User: The target is an X8 domain-containing protein from the 50 kb inversion clade.

Target sequence: MAKSTSSLVFLFIFPLLLSCNNLGRNVKFAYGLEAQKSWCVAKPSSSDSTLENNIQYACSILGDCKMIQPGGSCFDPNNLLNHASVVMNQYYAFSGGNGWNCYFAGSGLIAVSDPSYDNCKYA

Starting binder: QLSEADVRELVRLFKEARKSSSGRRRFRRELRRFLLGAFRRKGYKGFLQELKAILRVSGDPELADQFDEKDAKAMIKQLKAQ

Predicted structure:
Amino acid sequence: MAKSTSSLVFLFIFPLLLSCNNLGRNVKFAYGLEAQKSWCVAKPSSSDSTLENNIQYACSILGDCKMIQPGGSCFDPNNLLNHASVVMNQYYAFSGGNGWNCYFAGSGLIAVSDPSYDNCKYA
Amino acid sequence: QLSEADVRELVRLFKEARKSSSGRRRFRRELRRFLLGAFRRKGYKGFLQELKAILRVSGDPELADQFDEKDAKAMIKQLKAQ
């Protein structure tokens, strides 16, 4: 397979359409008891340097990032945006899933639909 | 602007995508064709408008509100590379 079988559009759209079941609710939960699961994904227009910094930071805190290395379940598509998105979310989940954990200098987006694809499961 | 008919067709194809890998490939192809069509007709603003409409119908209006034209440009580049 010479090309990635995933695209940024699939990263954001396909999982969201999976959740067209009753996810029309807005994420305006003021109460922790009713908080909706959310994920952190990388903003598509982020610069390479920002994405590289995000990977370095998140992976240093997590201890490793084998899921985005060759042979890892999230290595494909092999591009910086995909890799950064996966590890930013891993960090977001590890850190408790608060909005500020997805800031990444303005390069993080909060999604309320599961962005997982193929064998790549977002935490 | 995304028509209701377009949304129903995309949802139908998506339901087929859940059933098989061939359905997933068809859904990816048709979604790409639809979004690139919006770009050809209305440029980056048209693409962004349709993407946001899909996200809102899918139940993530806050994510839709976070995308801008720079994001649309990056996403179009990726779609064309496929």

All structures and binding outcomes here are computational predictions, not assay results.

The first mutant is F14Y/Q82S. Binder F14 rests against target L17 and L18, and binder Q82 touches and hydrogen-bonds to target S7. Assume both edits are introduced. Is binding predicted to drop?

Advisor: No, it's predicted to stay level, so the starting design remains the running best. The tyrosine keeps both leucine contacts and adds target F14, while the serine's backbone hydrogen-bonds to target T5. One aromatic ring apparently stands in for the other.

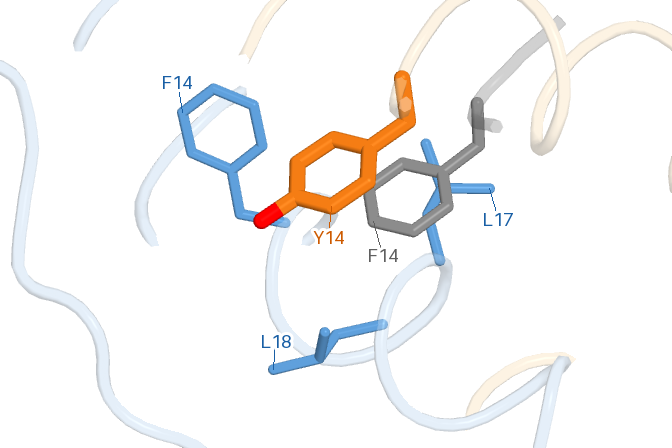
F14Y beside target F14, L17 and L18, with the old side chain gray, the new one orange and target residues blue. The close-ups each come from a single predicted structure, whose polar contacts are dashed; the discussion ignores those that don't recur across predictions.

User: Binder D71, in helix 5, lies against target K43 and P44, forms a salt bridge with K43 and hydrogen-bonds to the backbone and side chain of S45. Assuming D71T is built, would it beat the running best?

Advisor: Probably not; it's predicted to fall far short, with no reliable binding pose. Threonine is uncharged and branches close to the backbone, so it likely cannot reproduce the carboxylate's polar network. D71 stays.

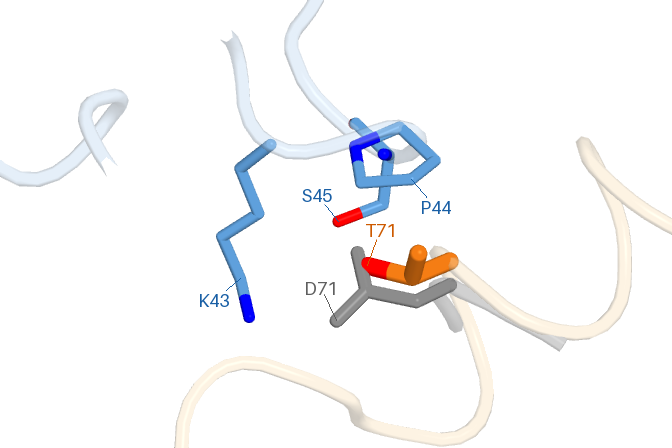
D71T laid onto the earlier design's pose, with target K43, P44 and S45.

User: Binder G59 grazes target L23 and V112, binder A74 sits on target P44, and binder Q82 bonds to target S7. With G59A/A74F/Q82N, would you call the result a stronger or weaker binder?

Advisor: Much weaker, by prediction, and the edits are dropped. No dependable complex emerges. Phenylalanine might crowd target P44, or the binder's loop might need glycine's flexibility, but the effects cannot be separated.

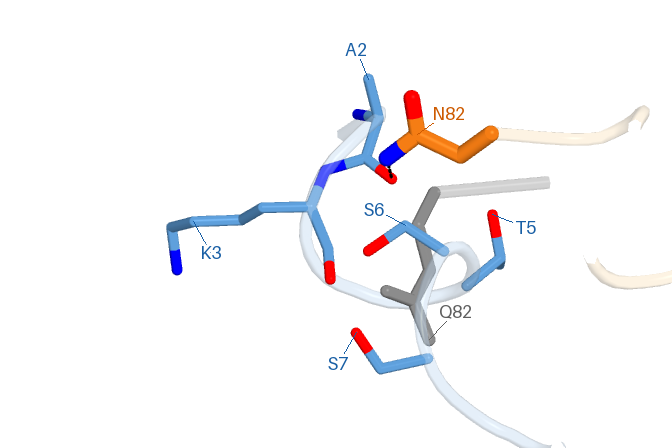
Q82N with target A2, K3, T5, S6 and S7.

User: Binder L55, in helix 3, contacts target L16. Assume L55K is introduced. Is binding predicted to drop?

Advisor: Yes, it's predicted to drop sharply, so L55 stays. The binder no longer finds a convincing position, probably because lysine brings a charge into a nonpolar contact between leucines.

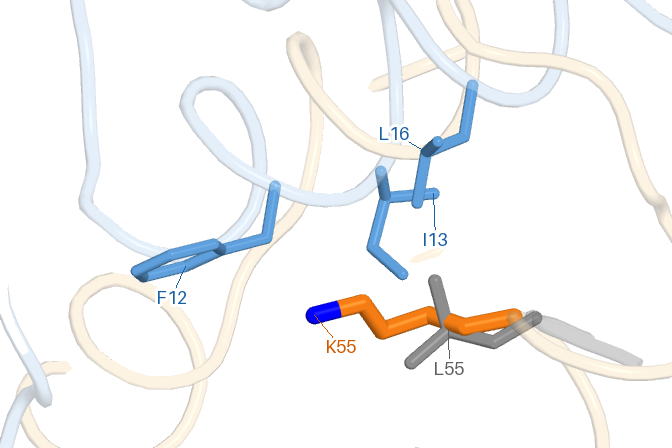
L55K overlaid on the earlier pose, with target F12, I13 and L16.

User: Binder F27, in helix 2, leans on target F14 and L17. Would an F27L mutant beat the running best?

Advisor: Most likely, yes; predicted binding improves, and this becomes the running best. The leucine keeps only target L17, the pose shifts, and binder L31 loses target I13. Lost contacts hardly explain a gain, though a smaller side chain may let the binder settle more favorably.

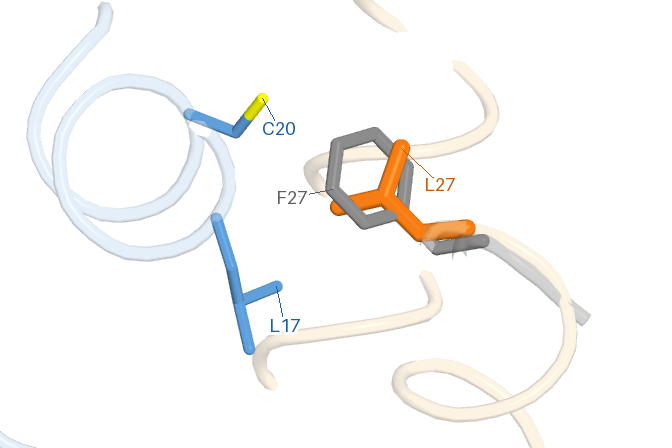
F27L with target L17 and C20, the old binder laid onto the new pose.

User: Binder S58 skims target C20 and N26, binder F67 lies on target P44 and L109, and binder Q78 meets target L8. If S58A/F67L/Q78M is made, is the binder stronger or weaker?

Advisor: Stronger in the predictions, and all three edits carry forward. The alanine touches target L16, and its backbone hydrogen-bonds to target S19. The leucine only brushes target F12, P44 and L109, while the methionine reaches target L81. Among other gains, binder R18 bonds to the backbone of target C20. Replacing two polar side chains may suit these greasy surroundings, but no edit earns the credit alone.

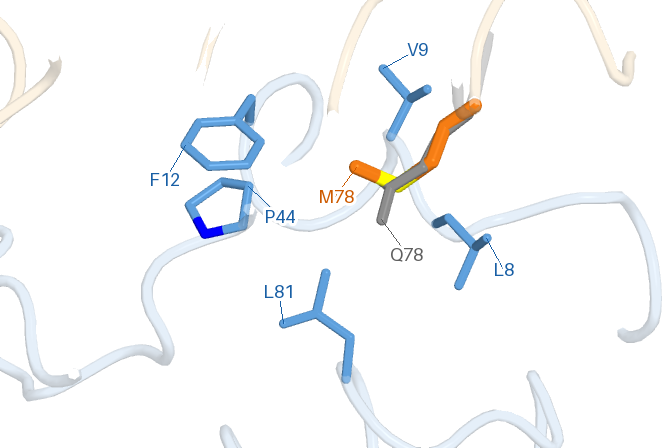
Q78M with target L8, V9, F12, P44 and L81.

User: Binder loop residue D60 lies along target A111, V112 and S113, hydrogen-bonding to the backbone of the latter two and the S113 side chain. Binder Q82 touches target S6. Assume D60T/Q82L is introduced. Is binding predicted to drop?

Advisor: Yes, the predicted drop is large, and the pair is discarded. There is no trustworthy pose. Losing the aspartate's hydrogen bonds is a plausible cause, although Q82L could contribute.

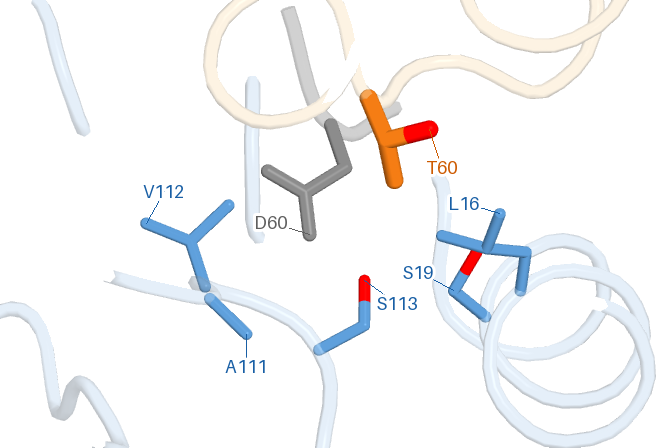
D60T with target L16, S19, A111, V112 and S113.

User: Q82E alone changes the binder's last residue, which rests on target S6. Would that mutant beat the running best?

Advisor: Probably not; they're predicted to be even, so Q82 stays. The glutamate touches target S7 and bonds to its backbone, while binder R18 loses its bond to target C20 and binder D60 loses target A111. A hydrogen bond at a presumably mobile chain end may be worth little.

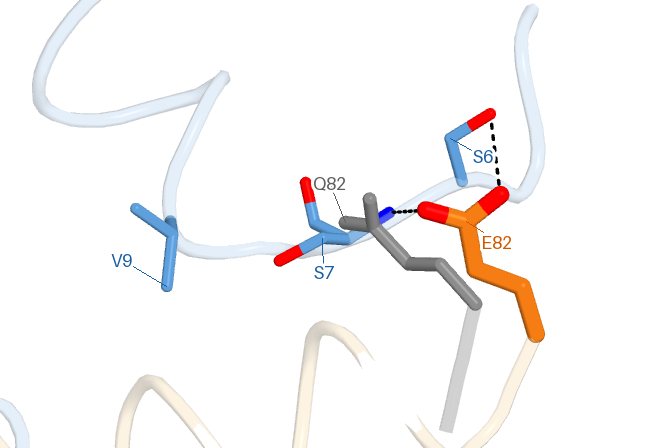
Q82E with target S6, S7 and V9.

User: Binder L67, in a loop, has only glancing contact with target F12, P44 and L109. Would you call L67V stronger or weaker?

Advisor: Neither; predicted binding is comparable, and L67 is retained. The valine just reaches target L109, and binder R18 loses its bond to target C20. The exact shape of this aliphatic side chain seems to matter little.

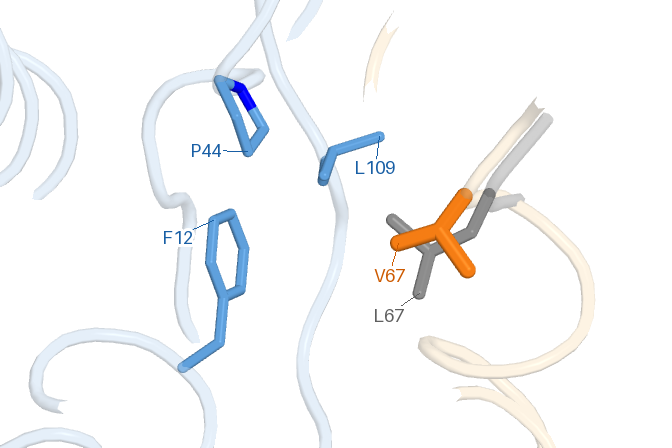
L67V with target F12, P44 and L109.

User: Binder V57 has no lasting target contact, binder D71 engages target K43, P44 and S45, and binder M75 lies against target F12 and P44. Assume V57F/D71E/M75T is introduced. Is binding predicted to drop?

Advisor: Yes, it's predicted to drop, and none of these is kept. The phenylalanine makes no steady contact either. The glutamate preserves the bonds to target S45 but loses P44, and both it and binder D68 lack the salt bridges to target K43. The threonine merely grazes target V9 and P44. Poorer charge pairing and thinner packing could both contribute.

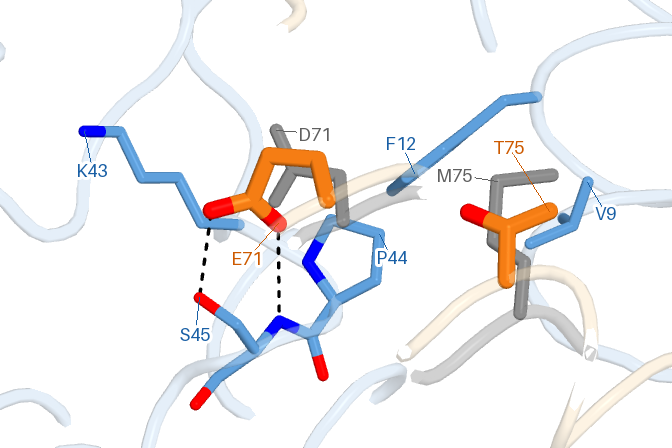
D71E/M75T with target V9, F12, K43, P44 and S45.

User: Binder L27 now scarcely reaches target L17. Assuming L27I is built, would it beat the running best?

Advisor: Probably not; they're computed to be level, so L27 stays. The isoleucine has no consistent target contact, while binder Q82 picks up target T5. Either aliphatic isomer appears to fit this peripheral spot.

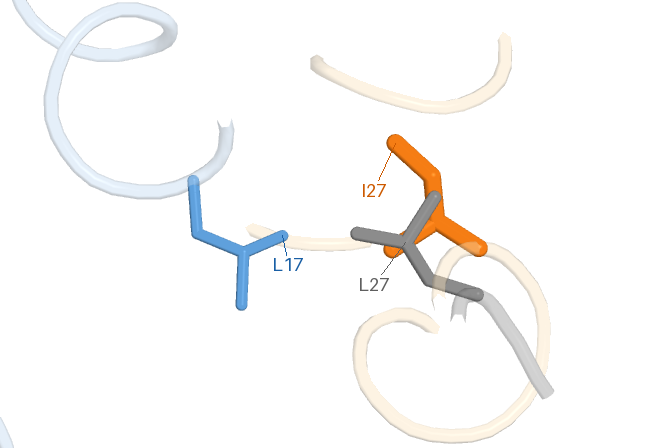
L27I with target L17.

User: Binder K15, in helix 1, brushes target C20, and binder E62, in helix 4, rests on target I110. If K15R/E62V is made, is the result stronger or weaker?

Advisor: Stronger, as modelled, and it becomes the running best. The arginine makes no persistent contact, while the valine covers both target I110 and V112. A nonpolar side chain plausibly suits that hydrophobic pair better than a carboxylate, though neither edit is tested alone.

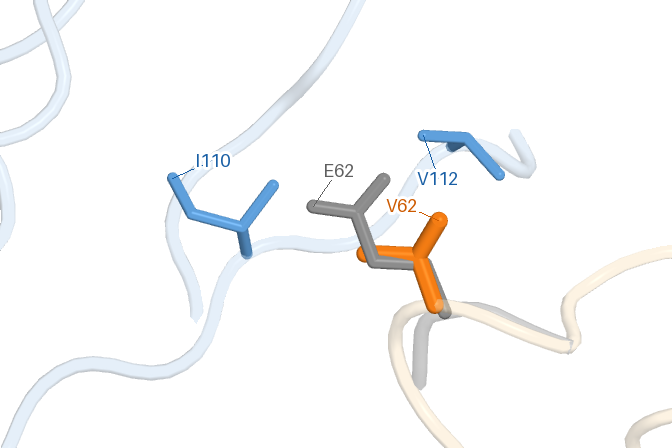
E62V with target I110 and V112.

User: Binder F14 contacts target L17, binder L67 skims target P44 and L109, and binder A74 sits against target P44 and S45. Assume F14M/L67Q/A74L is introduced. Is binding predicted to drop?

Advisor: Yes, it's predicted to fall steeply, and the running best stands. With no credible pose, there are no new contacts to interpret. Glutamine may be too polar for its surroundings, or leucine too large for alanine's space.

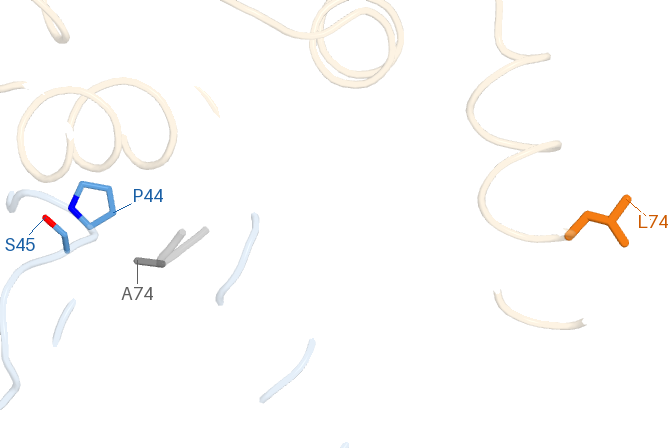
A74L placed on the earlier design's pose, with target P44 and S45.

User: L67K alone changes that same binder leucine at the edge of target P44 and L109. Would this mutant beat the running best?

Advisor: Probably not; it's expected to bind far worse, so L67 stays. No well-defined complex is predicted. Since phenylalanine, leucine and valine all permit one, this site likely needs nonpolar character even where contact is light. Lysine might also be repelled by target K43.

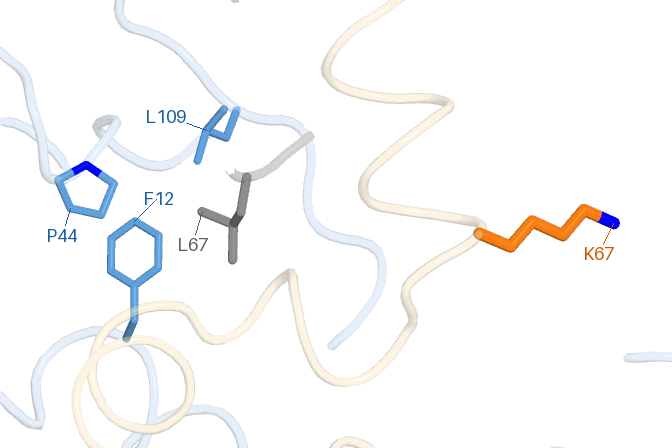
L67K overlaid on the earlier pose, with target F12, P44 and L109.

User: Binder L27 and A81 have no regular target contact, while binder D60 holds target A111, V112 and S113. Would you call L27R/D60E/A81V stronger or weaker?

Advisor: Far weaker, by prediction, and it is set aside. The pose shifts, the arginine meets target F14, and the valine makes no steady contact. The glutamate keeps the hydrogen bonds, yet binder V62, L63 and A74 lose target V112, A111 and S45, respectively. The longer acid or the bulky, charged arginine may push the binder out of register.

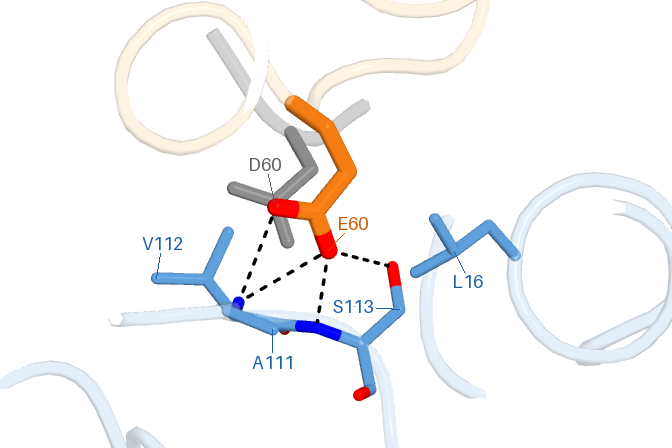
D60E with target L16, A111, V112 and S113.

User: In the current running best, binder Q82 only grazes target S6. Assume Q82E is introduced here. Is binding predicted to drop?

Advisor: No, it's predicted to hold steady, and the edit is not adopted. The glutamate sits more closely against target S6, but contact at this terminus again seems to add little.

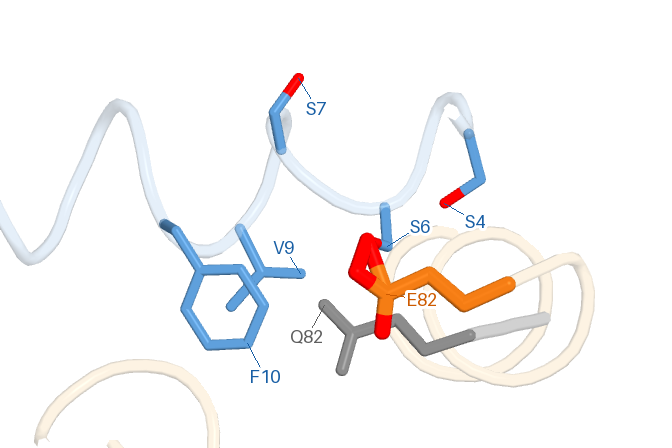
Q82E with target S4, S6, S7, V9 and F10.

User: Binder F14 rests on target L17. Assuming F14M is built by itself, would it beat the running best?

Advisor: Probably not; the prediction is a tie, so F14 stays. The methionine contacts target C20 instead, and binder M75 gains target F12. The ring appears dispensable, which points to L67Q, A74L or their combination in the earlier F14M/L67Q/A74L loss.

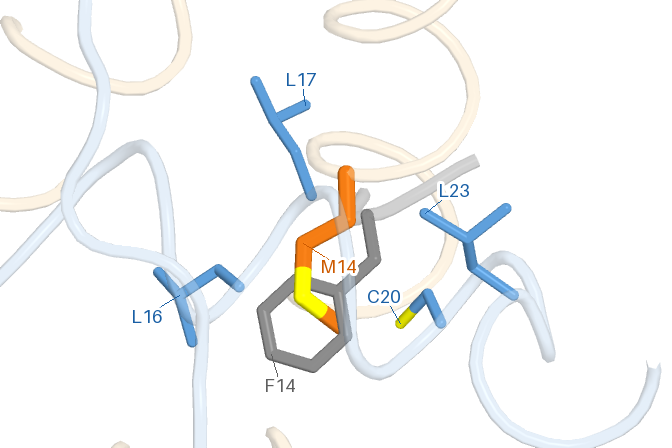
F14M with target L16, L17, C20 and L23.

User: Binder L31, in helix 2, lightly touches target L17, as binder Q82 does target S6. If L31V/Q82E is made, is the binder stronger or weaker?

Advisor: Neither; computed binding is much as before, and the running best is unchanged. The valine has no steady contact, the glutamate hydrogen-bonds to target S7, and binder R18 and L27 gain target L18 and F14, respectively. These look like minor rearrangements at the rim.

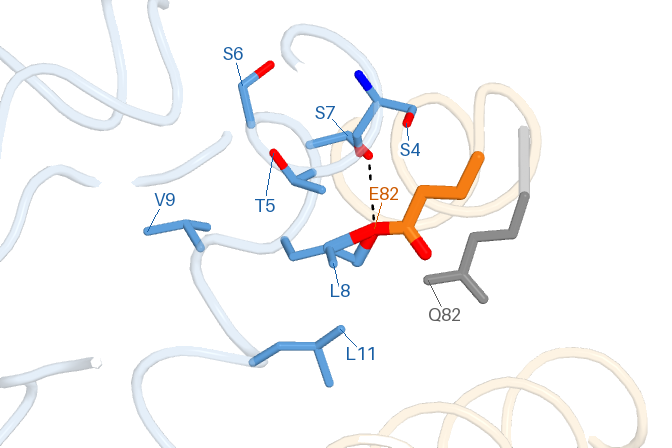
Q82E with target S4 through V9 and L11.

User: Which design comes out best overall?

Advisor: The one carrying K15R/F27L/S58A/E62V/F67L/Q78M. It is predicted to bind far better than the start, with a confidently modelled interface.

Final sequence: QLSEADVRELVRLFREARKSSSGRRRLRRELRRFLLGAFRRKGYKGFLQELKAILRVAGDPVLADQLDEKDAKAMIKMLKAQ

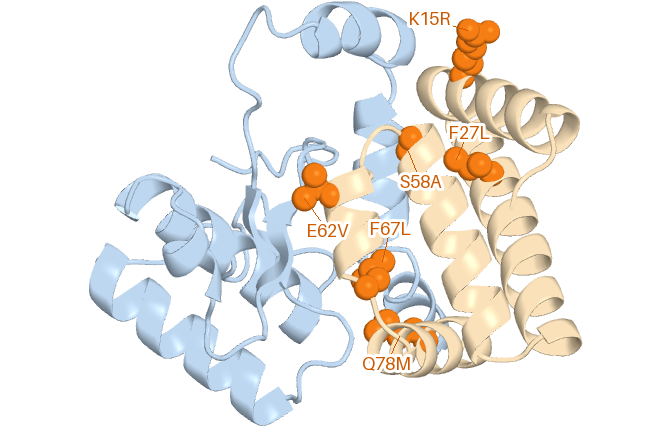
The whole final complex, with the target pale blue, the binder pale orange and side chains that differ from the start as orange spheres.

User: What does this target want from a binder?

Advisor: The predictions favor two polar anchors with nonpolar packing around them. Binder D71 pairs with target K43 and hydrogen-bonds to target S45, supported by a salt bridge from binder D68. Binder D60 hydrogen-bonds to target V112 and S113. Aspartate is the favored choice at both anchors, since every mutant with threonine or glutamate there fares worse, although only D71T is isolated.

Between the anchors, binder V62, L63 and Q66 cover target L109 through V112, with Q66 bonding to the backbone of target I110. Binder A74 and M75 sit on target P44, and binder M78 and L79 on target V9. The predictions favor nonpolar side chains at binder positions 55 and 67, and leucine or isoleucine over phenylalanine at 27. Less certainly, because the edits come in groups, they favor valine at 62, methionine at 75 and 78, and alanine at 58 and 74.

They argue against lysine at binder 55 or 67 and, tentatively, against bulk at 74. The conservative changes tried at binder 14 and 31, and serine or glutamate at 82, leave predicted binding about where it is.